# A nanobody interface on a Streptomyces S1 domain

The binder covers a surface of β-strands, loops and short helical segments on an S1 RNA-binding domain-containing protein from Streptomyces, where nonpolar side chains lie among charged ones. All structures and binding effects described here, however plausible, are computed rather than measured.

Target sequence: MTEPRPTGPTPDDRRRAFMRTLRRGQHVTGTVTALPDFGVTFVDLGGCTAIINFPELSWRPFDHPSDIVSVGQVITARVIDVDLTRDRVSLSLKALSEDPTRAATTQTGRTVTGTSEQTG

Starting nanobody: QVQLVETGGGLVQPGGSLRLSCAASGFNFDDNDHGWARQVPGKGLEWVSYIYDNGSARYQDSVKGRFTISRDNAKSTVYLQMNSLKPEDTAVYYCATVVVRVEEAREETSWGQGTQVTVSS

The predicted pose of the binder on its target:
């Protein structure tokens, strides 16, 4: 009987090790790999696949994720959640920029009162 | 086994309101996204609203401002509050649960049996 030889980390092991290097608030660069009509946008970070919930794509209204990003596009996004239990990394594009309602308080039709931070 | 049971449909006059409920069991409700779609006989399914695992929501343009999706994770239930109903809202409404298959870069959807909503004088 031949005992199996250890082969090193599995792809699953490498992915989880990569995920453990990520922190909430970190900026990462990745490639958009899929844009389903509903649900989430998928982004390859090299060490794992991450997601962007559609509301996290832009402060501005849009009809389809392809109005904001394209498959194959390299993007920079902020990590907003790392869930090792679910093997899920969640990203935000809009977190890279200021809420336009705080920055453009006089803009008609886009003005929103009440922000979580007061910066002027 | 995934189960989704819709209730709350019925006949209502134009301008009226209905609240749909979707009781879920047999899966990890909290981890999934959920949504509502509708189907008029002889036409395809049309998504209506989507709620993410973090509670944020998305709506088809034709229902924005009239419909509100919500989730109660403690009760494993998704709701659709439908106000200012129009005859065009007449359809079978289906609850959905969505598993995001991150490694495969795809979504996997399971559907309930549907509940009829009829908006008519």
């Amino acid at each position: 009987m031949t005992e199996p030889r250890p082969t090193g980390p599995t792809p699953d092991d490498r992915r989880r090790a990569f995920m453990r290097t990520l922190r909430r608030g970190q900026h990462v660069t990745g490639t958009v790999t899929a844009l389903p009509d509903f649900g989430v946008t998928f982004v390859d970070l090299g060490g794992c696949t991450a997601i962007i919930n559609f509301p996290e794509l832009s402060w501005r209204p849009f009809d389809h994720p392809s109005d904001i990003v394209s498959v194959g596009q390299v993007i920079t996004a902020r990590v907003i959640d790392v869930d090792l239990t679910r093997d899920r990394v969640s990203l935000s594009l809009k977190a890279l920029s200021e809420d336009p309602t705080r920055a453009a308080t006089t803009q008609t039709g886009r003005t929103v009162t009440g922000t979580s931070e007061q910066t002027g | 086994q995934v189960q989704l049971v819709e209730t709350g449909g019925g006949l209502v006059q134009p301008g009226g309101s209905l609240r749909l409920s979707c009781a879920a069991s047999g899966f990890n409700f909290d981890d999934n996204d959920h949504g509502w779609a509708r189907q008029v006989p002889g036409k395809g399914l049309e998504w209506v609203s989507y709620i993410y695992d973090n509670g944020s929501a998305r709506y088809q343009d034709s229902v924005k401002g009239r419909f509100t999706i919500s989730r109660d994770n403690a009760k494993s239930t998704v709701y659709l509050q439908m106000n200012s109903l129009k005859p065009e809202d007449t359809a079978v409404y289906y609850c959905a649960t969505v598993v995001v298959r991150v490694e495969e870069a795809r979504e996997e959807t399971s559907w309930g049996q549907g509940t009829q909503v009829t908006v008519s004088s």

Numbering is sequential along each chain, not by an antibody scheme. All mutations are in the binder, and each mutant is built from and compared with the running best.

## CDR2 and the target's Phe38 loop

The complex with the asparagine 54 to serine mutant is predicted to be tighter than the starting complex. Both side chains only graze target Asn53, so local contacts do not explain the gain, although binder Val102 now reaches target Arg88. Ser54 is carried forward.

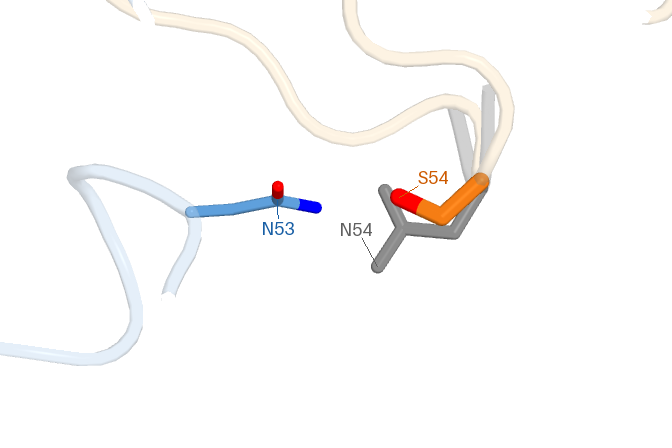
Asparagine 54 to serine beside target Asn53, with the old side chain gray, the new one orange and target residues blue. Here and below, any dashes link polar atoms that lie close in one sampled model; the text counts only contacts that most of the models share.

Mutating tyrosine 50 to threonine sharply decreases predicted affinity. Tyr50 rests against target Phe38 and Gly39, whereas the mutant cannot be placed reliably on the target. Threonine is probably too short to replace the ring, and Tyr50 stays.

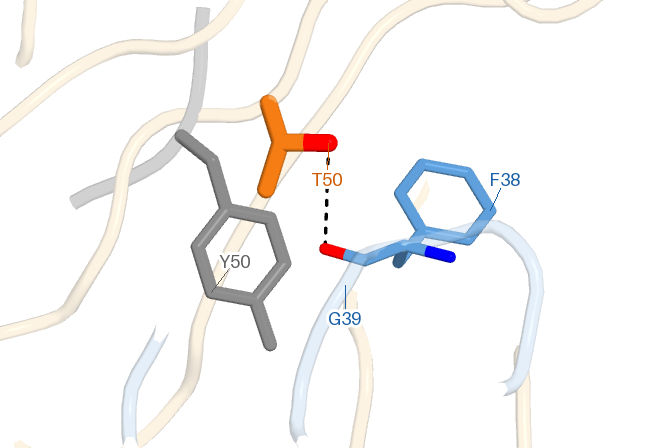
Tyrosine 50 to threonine, with target Phe38 and Gly39.

## CDR3 and the target's strands

Alanine 105 to tyrosine gives a much looser predicted binder than the running best. The alanine methyl meets target Phe42, but tyrosine lies against Thr49 instead, and binder Val102 loses target Arg88. The site appears too confined for a ring, and Ala105 remains.

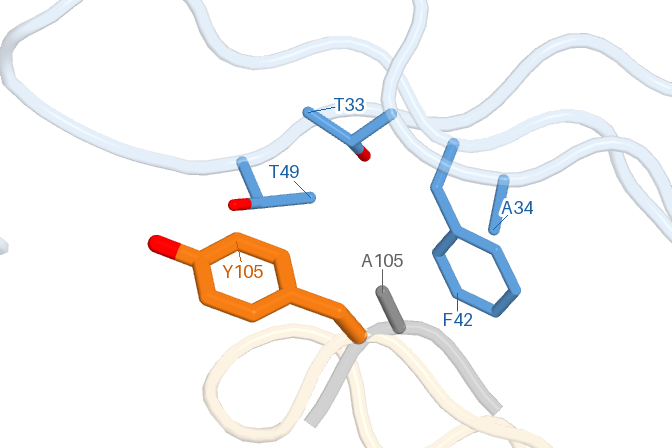
Alanine 105 to tyrosine, with target Phe42 and Thr49.

For valine 100 to phenylalanine, the prediction is a large loss of affinity. Valine sits against target Val40 and Phe42, while the mutant yields no dependable binding arrangement. The ring probably crowds this nonpolar patch, and valine is retained.

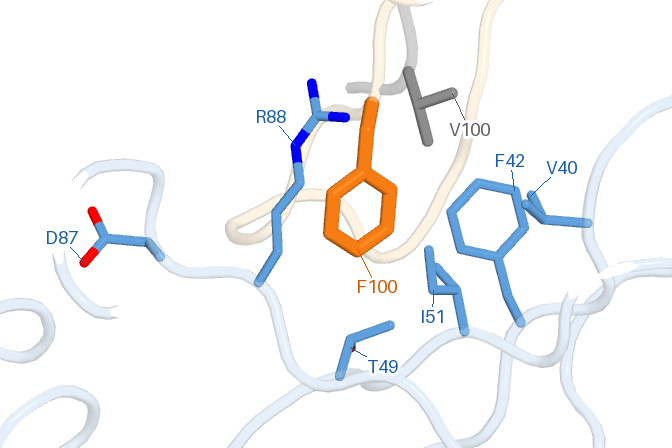
Valine 100 to phenylalanine, with target Val40 and Phe42.

The glutamate 103 to glutamine mutant is modelled to bind more tightly than the running best. Glutamine keeps the contact with target Arg15 and the hydrogen bond to the Thr49 backbone, while packing against Thr49 and bonding to the Asp87 backbone. Binder Val102 also gains target Ala50 and Ile51. Unlike a carboxylate, the amide can donate hydrogen bonds, which may seat the loop more closely. Gln103 is adopted.

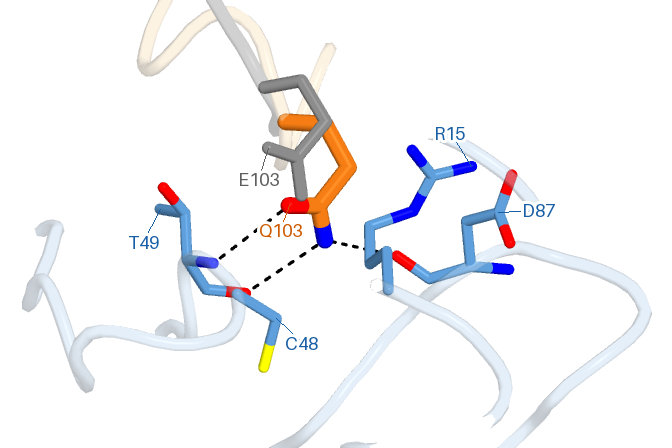
Glutamate 103 to glutamine, with target Arg15, Thr49 and Asp87.

## The central CDR2 and CDR3 contacts

Introducing tyrosine 50 to alanine together with tyrosine 52 to asparagine greatly lowers predicted affinity. Ala50 still touches target Phe38 but loses Gly39. Tyr52 hydrogen-bonds to the backbone of target Gly39 and Phe54 and contacts Val40, Asn53 and Pro55, whereas Asn52 merely brushes Asn53. The cost cannot be divided between the mutations, and neither is kept.

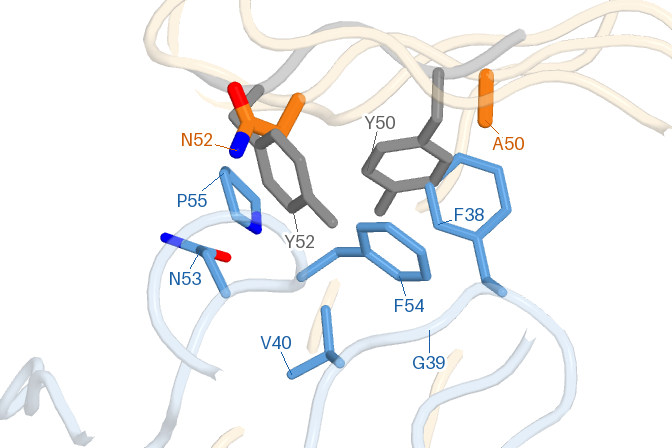
Tyrosine 50 to alanine and tyrosine 52 to asparagine, with target Phe38, Gly39, Asn53 and Phe54.

Valine 102 to asparagine produces a far looser modelled complex. Valine nestles among target Thr49, Ala50, Ile51 and Arg88. Asparagine retains only Arg88 of these and hydrogen-bonds to the Asp87 backbone, apparently a poor exchange for nonpolar packing. Val102 stays.

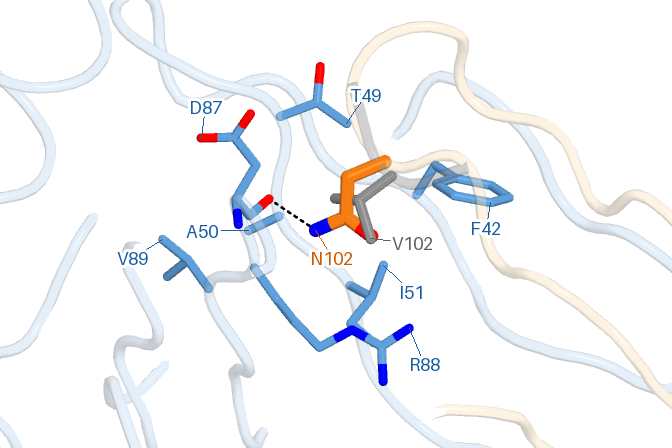
Valine 102 to asparagine, with target Thr49, Ala50, Ile51, Asp87 and Arg88.

The expected effect of tyrosine 52 to valine is a steep drop in affinity. Valine lacks the hydroxyl and reach of tyrosine, so the hydrogen bonds to target Gly39 and Phe54 disappear, leaving a glancing contact with Asn53. The binder also shifts, suggesting that Tyr52, which is retained, helps position it.

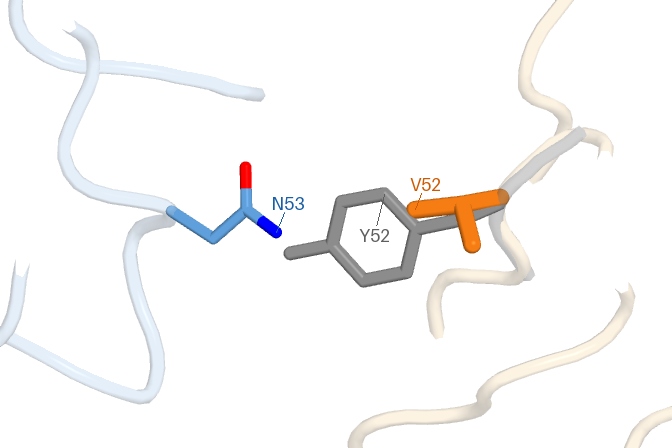
Tyrosine 52 to valine near target Asn53, with the old binder laid onto the new pose.

The complex with the arginine 58 to tyrosine mutant is predicted to be tighter than that of the running best. Both residues contact target Phe38 and Phe54, but tyrosine adds Pro55 and Phe62 and hydrogen-bonds to the backbone of Phe62 instead of Asp63. A ring plausibly suits this aromatic cluster better than a flexible, charged chain. Binder Val100 also gains a backbone hydrogen bond to target Arg88, and Tyr58 is carried forward.

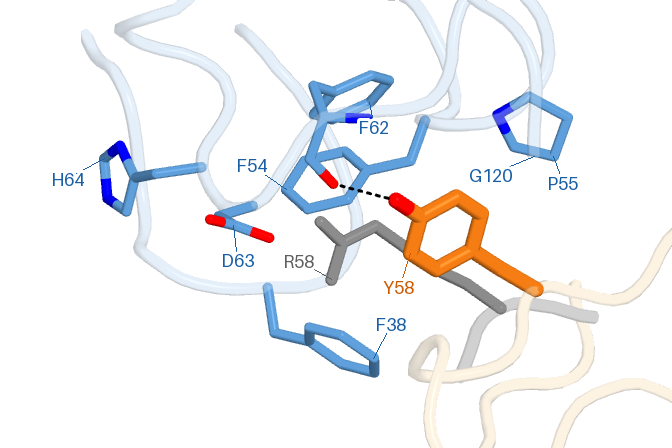
Arginine 58 to tyrosine, with target Phe38, Phe54, Pro55, Phe62 and Asp63.

Changing valine 102 to glutamine decreases computed affinity. Glutamine preserves valine's packing partners and hydrogen-bonds to the backbone of target Thr49, Asp87 and Val89, but binder Val100 loses its bond to target Arg88. The preserved packing may explain why it costs less than asparagine, while burying a polar amide may still be unfavorable. Valine remains.

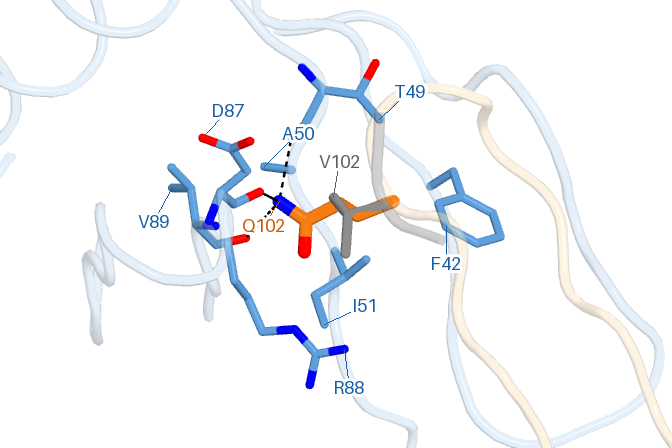
Valine 102 to glutamine, with target Thr49, Ala50, Ile51, Asp87, Arg88 and Val89.

With valine 100 to isoleucine and glutamate 107 to tyrosine, the mutant is predicted to bind about as tightly as the running best. Ile100 adds target Val40 to valine's contacts. Glu107 lies against target Pro36, Val40 and Phe42 and hydrogen-bonds to the Val40 backbone, whereas Tyr107 touches only Pro36. The effects may cancel or both be small, and neither mutation is adopted.

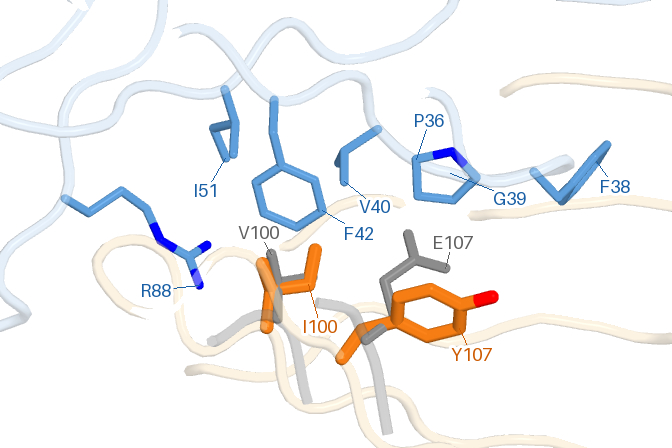
Valine 100 to isoleucine and glutamate 107 to tyrosine, with target Pro36, Val40 and Phe42.

Tyrosine 52 to arginine is expected to cost a great deal of affinity. Arginine gives up tyrosine's contacts, hydrogen-bonds to target Ser90 and brings its positive charge near target Arg88. The binder moves, and its Tyr58 loses target Phe38 and Phe54. A new salt bridge from binder Asp33 to target Arg88 apparently fails to compensate, so Tyr52 stays.

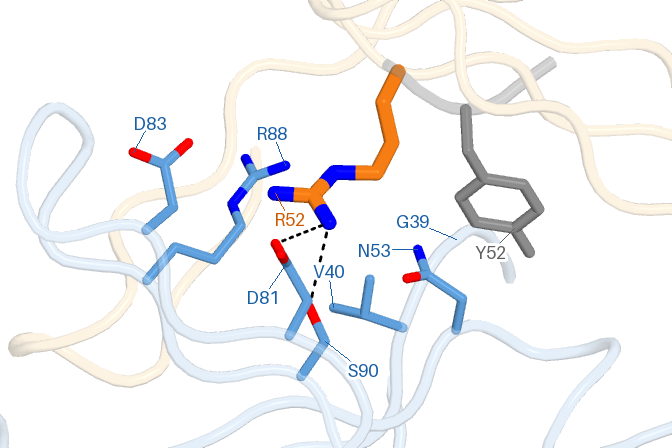
Tyrosine 52 to arginine, with target Gly39, Arg88 and Ser90.

The mutant combining tyrosine 58 to arginine with valine 102 to histidine binds far less tightly in the prediction. Arg58 hydrogen-bonds to the backbone of target Asp37, Phe38 and Asp63 but loses Pro55 and Phe62. His102 keeps target Ile51 and Arg88 but loses Thr49 and Ala50. Either loss could matter, and both mutations are discarded.

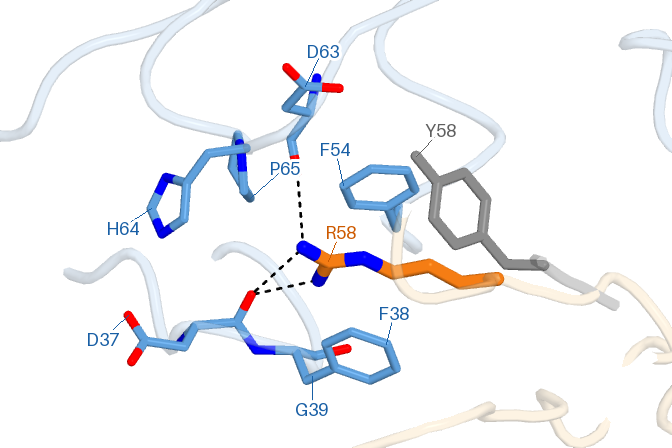
Tyrosine 58 to arginine, with target Asp37, Phe38, Phe54 and Asp63.

## The edges of the interface

Introducing serine 54 to threonine with glutamate 107 to phenylalanine increases predicted affinity. Ser54 has no stable target contact, and Thr54 only skims target Asn53. Phe107 forgoes glutamate's hydrogen bond but still covers target Pro36, Val40 and Phe42, a nonpolar patch that plausibly prefers a ring to a charge. Neither mutation is isolated, and both are carried forward.

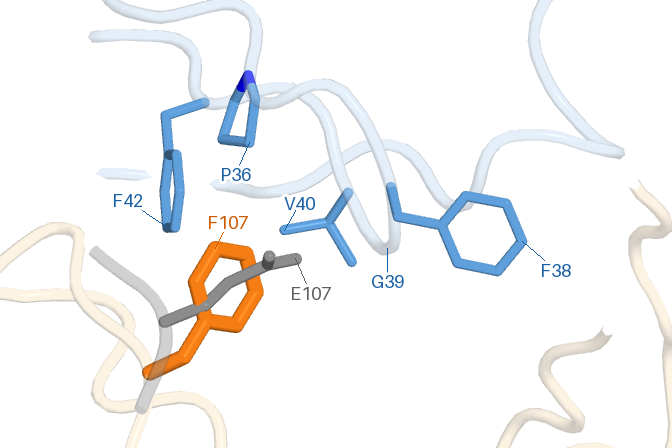
Glutamate 107 to phenylalanine, with target Pro36, Val40 and Phe42.

Alanine 57 to isoleucine, paired with phenylalanine 107 to glutamate, gives a looser predicted binder than the running best. Position 57 hardly touches target Pro55 with either side chain, while Glu107 restores the hydrogen bond to the target Val40 backbone. The loss fits a preference for Phe107, though Ile57 could contribute. Neither mutation is kept.

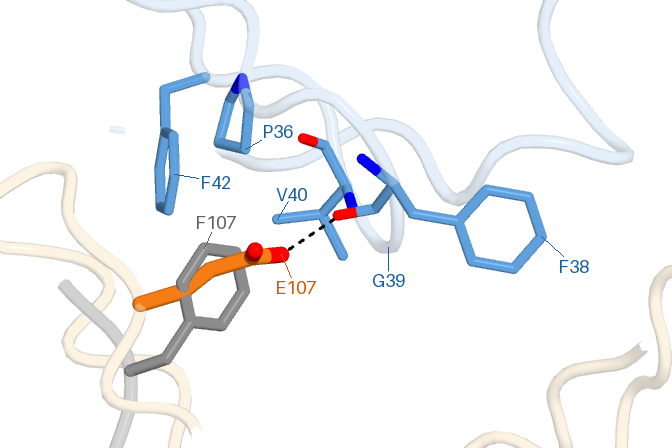
Phenylalanine 107 to glutamate, with target Pro36, Val40 and Phe42.

For aspartate 31 to serine in CDR1, the prediction is no real difference in affinity. Serine loses aspartate's packing against target Arg86 but keeps the backbone hydrogen bond to it, suggesting that the side chain matters little. Asp31 remains.

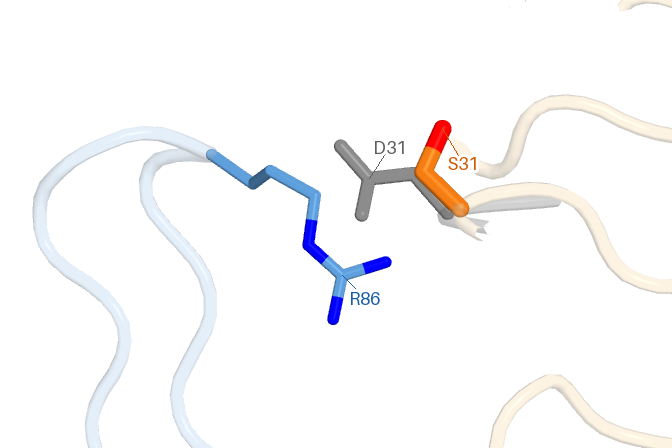
Aspartate 31 to serine, with target Arg86.

## The assembled interface

The best design overall carries Thr54, Tyr58, Gln103 and Phe107. It has a confidently modelled interface and is predicted to bind far more tightly than the starting nanobody.

Final sequence: QVQLVETGGGLVQPGGSLRLSCAASGFNFDDNDHGWARQVPGKGLEWVSYIYDTGSAYYQDSVKGRFTISRDNAKSTVYLQMNSLKPEDTAVYYCATVVVRVQEARFETSWGQGTQVTVSS

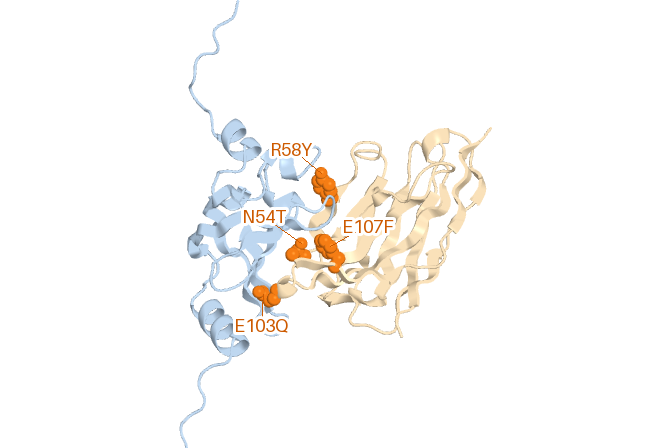
The final complex, with the target pale blue, the binder pale orange and side chains that differ from the start as orange spheres.

In CDR2, the predictions favor tyrosines at positions 50, 52 and 58, covering target Phe38, Gly39, Phe54, Pro55 and Phe62, with Tyr52 and Tyr58 also bonding to the target backbone. Binder Trp47 against target Phe38, and the salt bridges from binder Asp53 to target Arg86 and Arg88, accompany them but are untested by mutation.

In CDR3, they favor compact nonpolar side chains: Val100 and Ala105 against target Phe42, and Val102 against Thr49, Ala50 and Ile51. Position 103 does better with a neutral amide than with glutamate. Phenylalanine probably suits position 107, although it is never tested alone.

The predictions argue against shortening Tyr50, replacing Tyr52 with a small or positive residue, putting rings at 100 or 105, and making 102 polar. On this surface, added hydrogen bonds do not reliably make up for lost nonpolar packing.